The binder covered a largely hydrophobic surface of a STAS/SEC14 domain-containing protein. Leucine and tyrosine side chains from the target's strands lay at its centre, bordered by helices and loops that mixed further nonpolar residues with a few charges.

Target sequence: MTIEKIDGLPAGTLGYRGLGVVTSEDYRTVLDPAIEEAVSTHDRVNLVYVLGDGFDRYSLGAMWQDTQLIGVPRNIWGRLALVTDHTGLGEAVHLFAFLFPGELRVFSTAREADAIEWAAGG

Starting minibinder, 65 residues: GPSASAKIALFRFPPQGIIIVVDEEEIDEEEEEEVREFLRRARRNGFRVLEVRRGNWRIYAVIPP

Co-folded model of the target and the binder:
């Protein structure tokens, strides 16, 4: 498994740490079920992703099959903090943050605690 | 610390959004074809694909309609 849950977060805030390459299996078996549960029990959900770099070419193909999840209401999303030092991903998220229904911000890995505090305040 | 140099980075954001970041200087043809096939399937399934370039990064946002 290349995704690890971050413990100790306030209710309604989920955090995950990607350890190396994050695969479609990690999304399907860990992240998606946790998100589905959180949205079923909370009026607003905040997310923290602490991501290592990576893309597994094989996982991209498999991810398409696994990402056809049932929809989650767009109005439940509060804050999403992406913690990464990958400059391309940071640029990309900055450019496309407006597409996230809630608020999306990028933090450097040196600011992980700030990212958690910000996301949890949503 | 985390690597700042991955040639392809992927970030999936809720509800079904995907950001794909490609380092144009480092990507090989097999990787290019995998990205193209993914985008083709996304468009076929009704997802919007937005493309922008920033320096050497080629960036896609794949989002529901």
């Amino acid at each position: 498994m290349t995704i690890e849950k971050i413990d100790g977060l306030p209710a309604g805030t989920l955090g995950y740490r990607g350890l190396g390459v994050v695969t479609s299996e990690d999304y399907r078996t860990v992240l998606d079920p946790a998100i589905e549960e959180a949205v079923s029990t909370h009026d607003r959900v905040n997310l923290v992703y602490v991501l290592g770099d990576g893309f597994d070419r094989y996982s991209l193909g498999a991810m398409w099959q696994d990402t056809q999840l049932i929809g989650v209401p767009r109005n439940i999303w509060g804050r999403l903090a992406l913690v990464t030092d990958h400059t391309g991903l940071g640029e990309a998220v900055h450019l496309f943050a407006f597409l996230f229904p809630g608020e999306l911000r990028v933090f450097s890995t040196a600011r992980e605690a700030d990212a958690i505090e910000w996301a949890a305040g949503g | 610390g985390p690597s700042a140099s991955a040639k392809i980075a992927l970030f999936r954001f809720p509800p079904q959004g995907i950001i794909i970041v490609v380092d144009e200087e480092e990507i090989d043809e097999e990787e290019e074809e995998e990205v193209r096939e993914f985008l083709r399937r996304a468009r076929r399934n009704g997802f919007r694909v937005l493309e922008v370039r920033r320096g050497n990064w080629r960036i896609y946002a794949v989002i529901p309609p």

All structures and effects described here were computed, and none was confirmed by experiment.

In the starting model, the binder's first strand lay across target Y49, L80, L82 and L89. Its third and fourth strands covered the target helix bearing F96, and its own helix met target L60 and W64. Each design was made from, and compared with, the best one so far, called the reference.

## Design 1: I18R

With I18R, in the second strand, predicted affinity was higher. Isoleucine had offered only nonpolar contact with target M63. Arginine kept that contact, hydrogen-bonded to the M63 backbone and formed a salt bridge with target D66. Its long chain and charged tip probably suited a spot where nonpolar and acidic groups adjoined. This design became the reference.

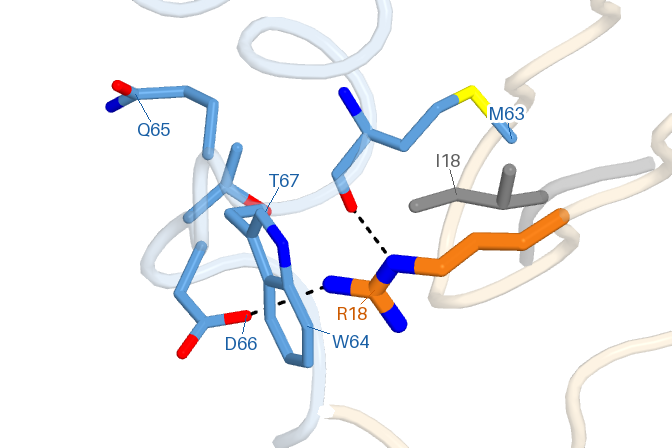
I18R beside target M63 and D66, with the old side chain in gray, the new one in orange and target residues in blue. In every panel, a dashed line is a polar contact in that particular model; the description keeps to bonds found in a majority of the models.

## Design 2: F38Y

The helix mutation F38Y left predicted affinity essentially unchanged. Phenylalanine had rested against target L60, M63 and W64, and tyrosine retained L60 and W64. Either aromatic ring appeared to serve, with no evident benefit from the hydroxyl, and the reference stayed as it was.

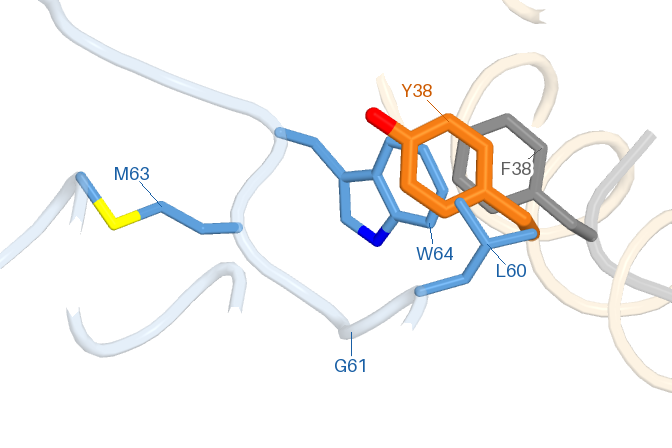
F38Y with target L60, G61, M63 and W64.

## Design 3: P15G

P15G, in the loop after the first strand, was predicted to destabilize the complex. Proline had touched target L69 and P101, whereas glycine found no lasting partner. Glycine also frees the backbone that proline restrains, so the loop may have become costlier to order. The mutation was not kept.

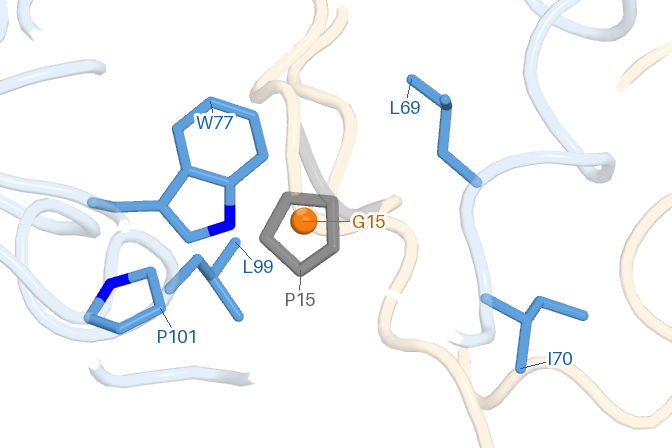
P15G with target L69, W77 and P101.

## Design 4: F11M/R12P/F38Y

The combination F11M/R12P/F38Y was predicted to bind better. In the first strand, methionine occupied the site that phenylalanine had filled among target Y49, L80 and L82, exchanging V93 and L104 for L89. Proline gave up arginine's salt bridge to target D32 and hydrogen bond to the Q65 backbone, but settled among target Y27, L31, L47 and Y49, a nonpolar setting suited to its ring. Binder Y38 lay against target L60 and W64.

Elsewhere, binder A4 and I8 gained backbone hydrogen bonds with target T87 and Y58, respectively. The earlier neutrality of F38Y pointed toward the strand mutations, though neither could be credited individually. All three entered the new reference.

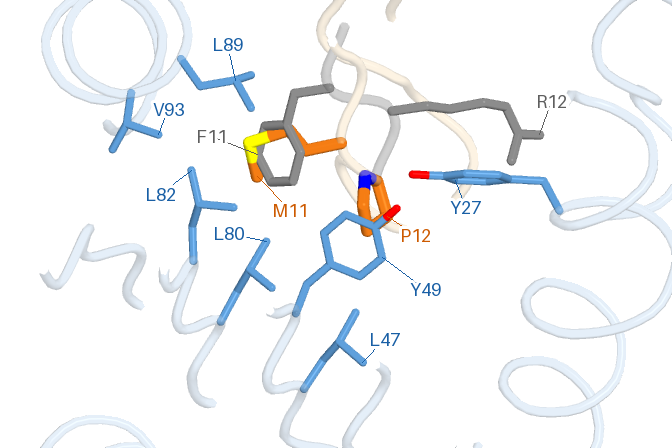
F11M and R12P among target Y27, L47, Y49, L80, L82 and L89.

## Design 5: G17H

Predicted affinity was far lower with G17H, at the start of the second strand. Glycine had made no persistent contact. Histidine reached target L99, but binder A4 lost its backbone bond to target T87, and binder M11 lost target Y49. The turn may have needed glycine's small size or unusual backbone angles, and glycine was retained.

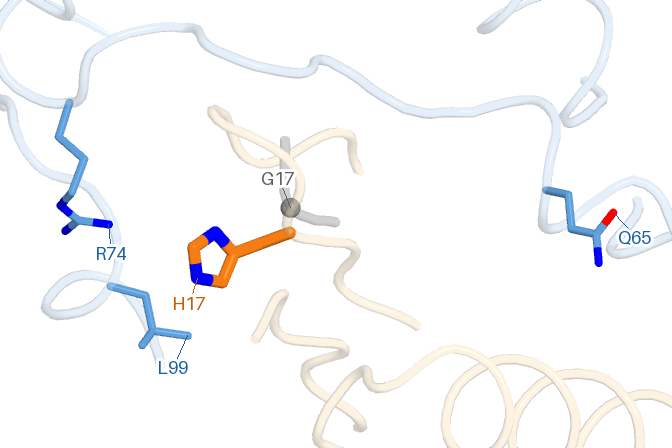
G17H with target Q65, R74 and L99.

## Design 6: P12I/V21Y/A42M

P12I/V21Y/A42M was expected to reduce affinity greatly and was discarded. Of the target residues around proline, isoleucine kept only Y27. Tyrosine in the second strand traded target G88 for H86, and methionine in the helix made fuller contact with target W64, while binder S3 and A4 lost interactions. Poorer packing at position 12 was a plausible cause, but the mutations were not tested separately.

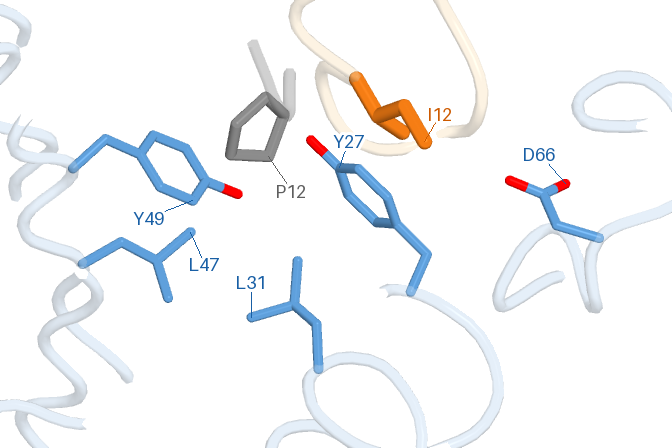
P12I with target Y27, L31, L47 and Y49.

## Design 7: M11F/P15A/L50V

The design carrying M11F/P15A/L50V was predicted to bind much worse, so the reference stood. The binder shifted on the target. Phenylalanine kept target L82 but exchanged Y49, L80 and L89 for F100 and L104, and alanine met target F100 instead of V72 and R74. Valine in the third strand still touched target F96. The rearrangement could not be assigned to any single mutation.

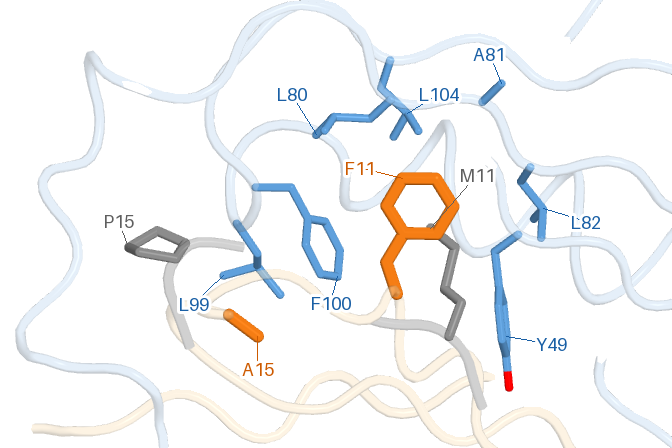
M11F and P15A with target Y49, L80, L82, F100 and L104.

## Design 8: P15A

On its own, P15A lowered predicted affinity and was not kept. Proline had lain against target V72 and R74, whereas alanine only grazed target W77. Together with P15G, this suggested that the proline ring contributed contact surface, loop rigidity or both. The penalty was smaller than in design 7, implying that the other mutations there had added to it.

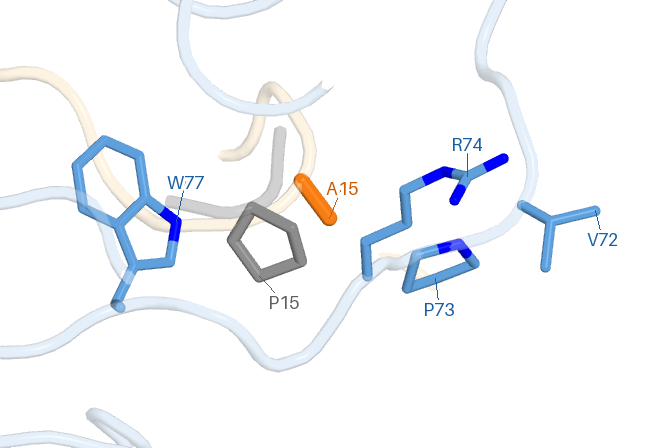
P15A beside target V72, P73, R74 and W77.

## Design 9: K7Q/E34R/V52L

K7Q/E34R/V52L was predicted to destabilize the complex strongly. Glutamine, like lysine, only skimmed the target near R57. Arginine in the helix drew closer to target L60 and G61 than glutamate had, and leucine kept valine's target partners, L95 and F96. Binder S3 lost its hydrogen bond to target G52, and binder A4 its contact with target D85. These modest changes did not explain so large an effect. None of the mutations was carried forward.

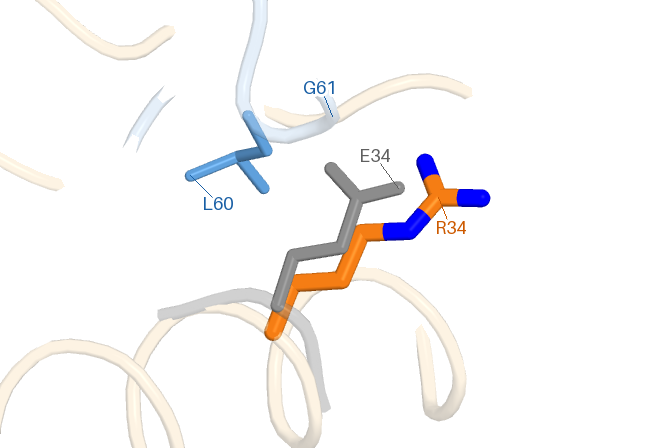
E34R beside target L60 and G61.

## Design 10: Q16V

The loop mutation Q16V gave a much lower predicted affinity. Glutamine had rested on target L69 and I70, but valine met target L99 instead, and the neighbouring binder prolines changed partners. A short, branched, nonpolar side chain may have favored a different placement of the loop. Glutamine stayed in the reference.

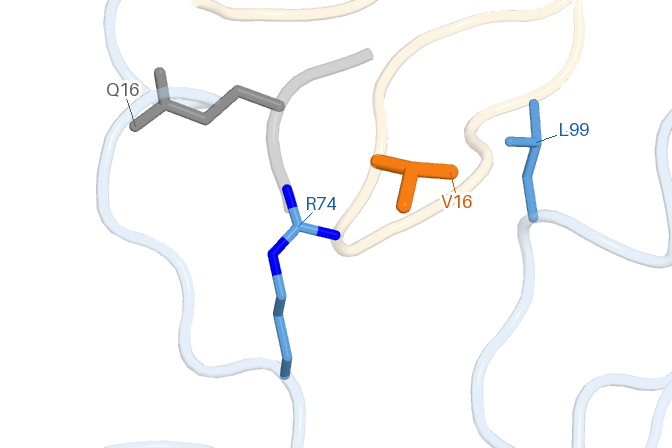
Q16V with target R74 and L99, the old binder superimposed on the new pose.

## Design 11: A6K/P12I/F13L

A6K/P12I/F13L was expected to reduce affinity sharply and was dropped. Lysine, near the N-terminus, gained contacts with target F55 and D56. Isoleucine formed a backbone hydrogen bond to target Y49 but lost proline's packing against L31, L47 and Y49. Leucine reached only target L99, where phenylalanine had also met F96, F100 and L104. Thinner nonpolar packing along the first strand probably outweighed the gains, although the individual shares were unresolved.

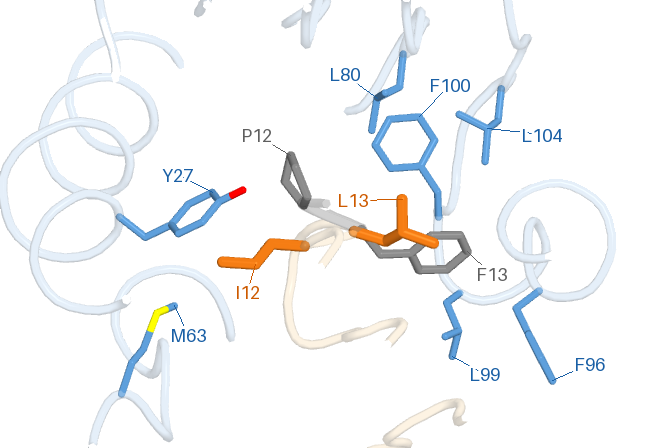
P12I and F13L with target Y27, M63, F96, L99, F100 and L104.

## Design 12: Q16I

With Q16I, the binder was predicted to bind far worse, and the reference was retained. Like valine, isoleucine left target L69 and I70 for L99, while binder F13 lost its own contact with that residue. The agreement between these substitutions supported the inference that branched hydrophobic residues misplaced the loop.

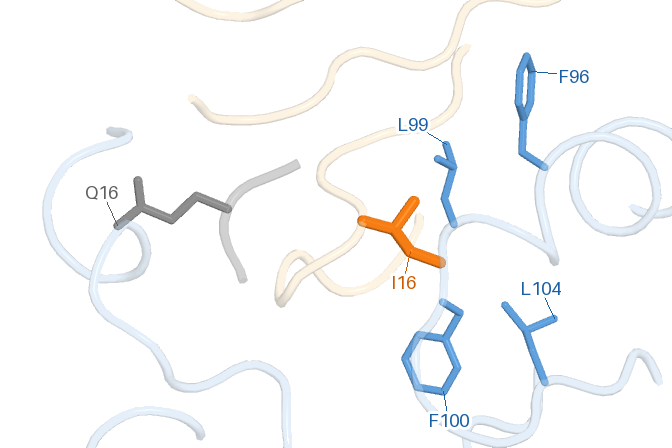
Q16I with target F96, L99, F100 and L104, the old binder overlaid on the new pose.

## Design 13: K7Y

Predicted affinity fell steeply with K7Y, just before the first strand. Lysine had scarcely reached target R57, whereas tyrosine hydrogen-bonded to it and lay against both R57 and L60. However, binder S3 lost target G52 and F55, and binder A4 lost target D85. The local gain may have come at the expense of the N-terminal segment, and the mutation was not kept.

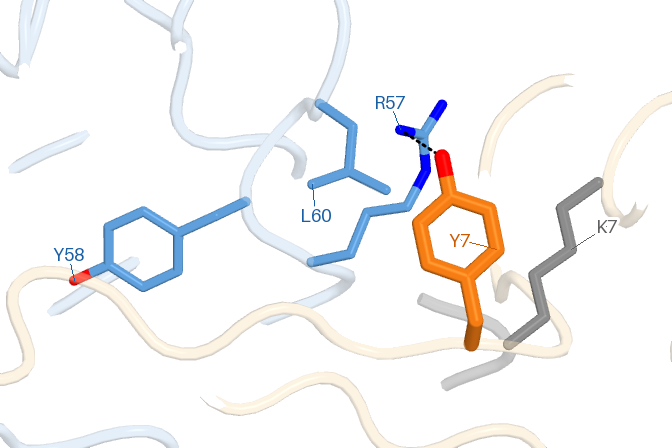
K7Y beside target R57, Y58 and L60.

## Design 14: R18N

R18N was predicted to destabilize the complex severely. In this reference, arginine lay against target Y27 and formed a salt bridge with target D32. The shorter, neutral asparagine made no sustained contact. As in design 1, reach and positive charge seemed to matter here, and arginine remained.

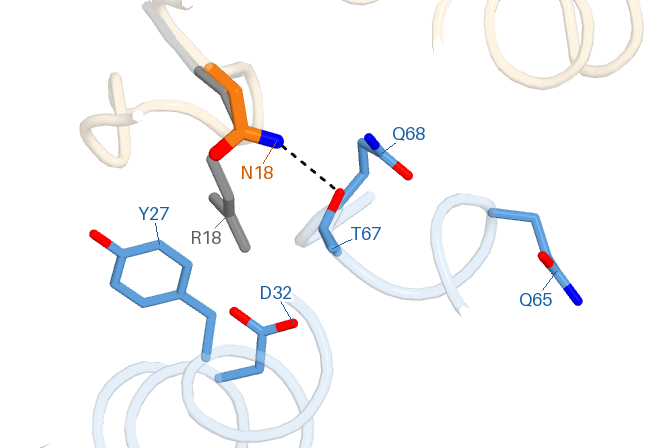
R18N with target Y27, D32, Q65 and Q68.

## Design 15: L10V

L10V, in the first strand, was expected to enhance affinity. Valine preserved leucine's backbone hydrogen bond to target Y27 and its packing against Y27 and Y58, so the local contacts did not explain the gain. Elsewhere, binder R18 added a salt bridge to target D66, and binder E34 hydrogen-bonded to the backbone of target A62. Valine's smaller size and preference for strands may have let the binder seat better. This design became the reference.

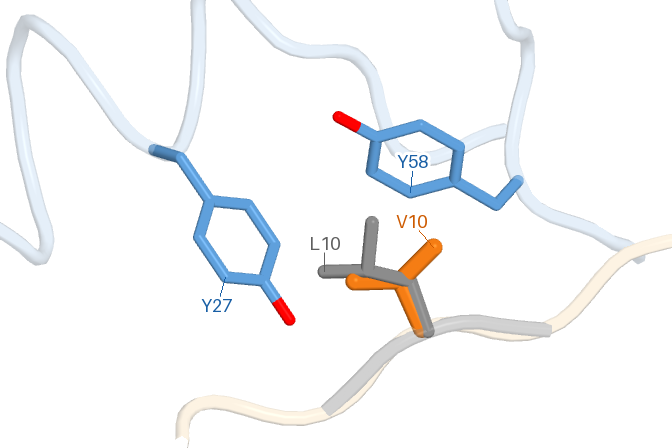
L10V beside target Y27 and Y58.

## Design 16: W57L

Predicted affinity was much lower after W57L, in the fourth strand. Tryptophan had covered target H86 and G88 and hydrogen-bonded to T87. Leucine kept only G88, and the backbone bond between binder A4 and target T87 also disappeared. The broad indole, able both to pack and to donate a hydrogen bond, probably suited this end of the target helix, and it was retained.

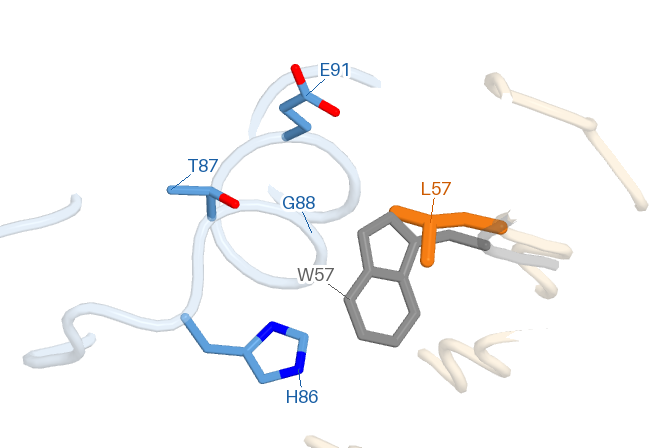
W57L with target H86, T87, G88 and E91.

## Design 17: R54L

R54L, in the third strand, was predicted to bind about as well as the reference, which it did not replace. Leucine touched target E91 where arginine had touched L95, with no changes elsewhere. Arginine had formed no salt bridge with the target, which may explain why its charge was dispensable.

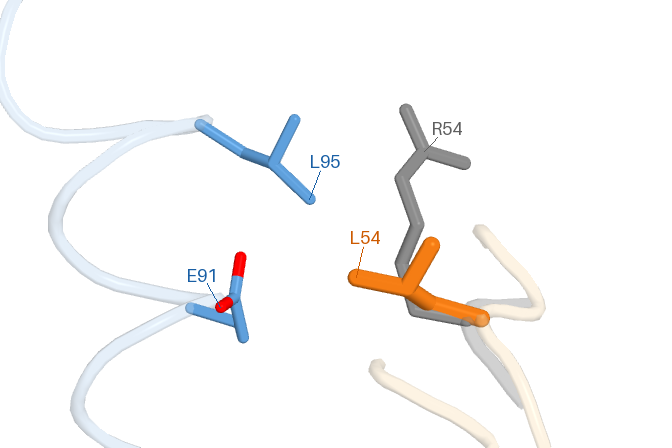
R54L beside target E91 and L95.

## Design 18: M11F/Q16S/R18E

M11F/Q16S/R18E was expected to reduce affinity and was not adopted. The binder moved, although phenylalanine kept all of methionine's target partners except L89. Serine lost glutamine's contact with target L69 and the hydrogen bonds it made in this reference to the Q68 and I70 backbone. Glutamate lost arginine's salt bridges to target D32 and D66 and merely brushed M63 and W64. Repulsion from these aspartates was a plausible contributor, but the charge reversal was not tested alone.

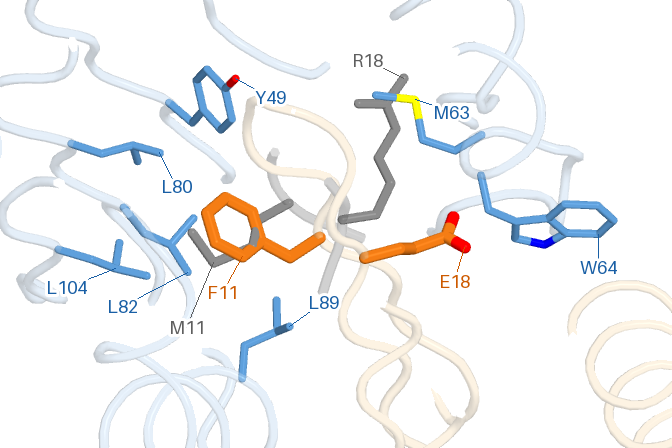
M11F and R18E with target Y49, M63, W64, L80, L82 and L89.

## The final design and the preferences of the target

Design 15 was the best overall. It carried L10V/F11M/R12P/I18R/F38Y and was predicted to bind far better than the starting design, with a confidently modelled interface.

Final sequence: GPSASAKIAVMPFPPQGRIIVVDEEEIDEEEEEEVREYLRRARRNGFRVLEVRRGNWRIYAVIPP

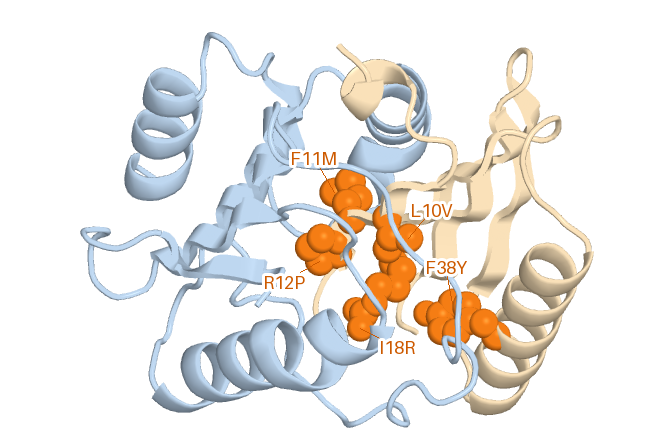
The final complex, with the target in pale blue, the binder in pale orange and the side chains that differ from the start as orange spheres.

The predictions favored a nonpolar first strand as the core of the interface. Binder V10 lay against target Y27 and Y58, M11 among target Y49, L80, L82 and L89, P12 against target L31 and L47, and F13 against target L99, F100 and L104. Evidence for positions 11 to 13 came only from combined mutations. The following turn fared best with proline at 15, glutamine at 16 and glycine at 17, and position 18 with a long, positive side chain able to reach target D32 and D66.

Around this core, the models favored tryptophan at binder position 57, beside target H86 to G88. They accepted phenylalanine or tyrosine at 38, against target W64, and arginine or leucine at 54. They disfavored smaller residues at 15, branched hydrophobic residues at 16, histidine at 17, loss of the charge at 18 and tyrosine at 7. Many of the large predicted losses also disturbed the contacts of binder S3 or A4, so the predictions favored keeping this N-terminal segment in place over adding a local contact at its expense.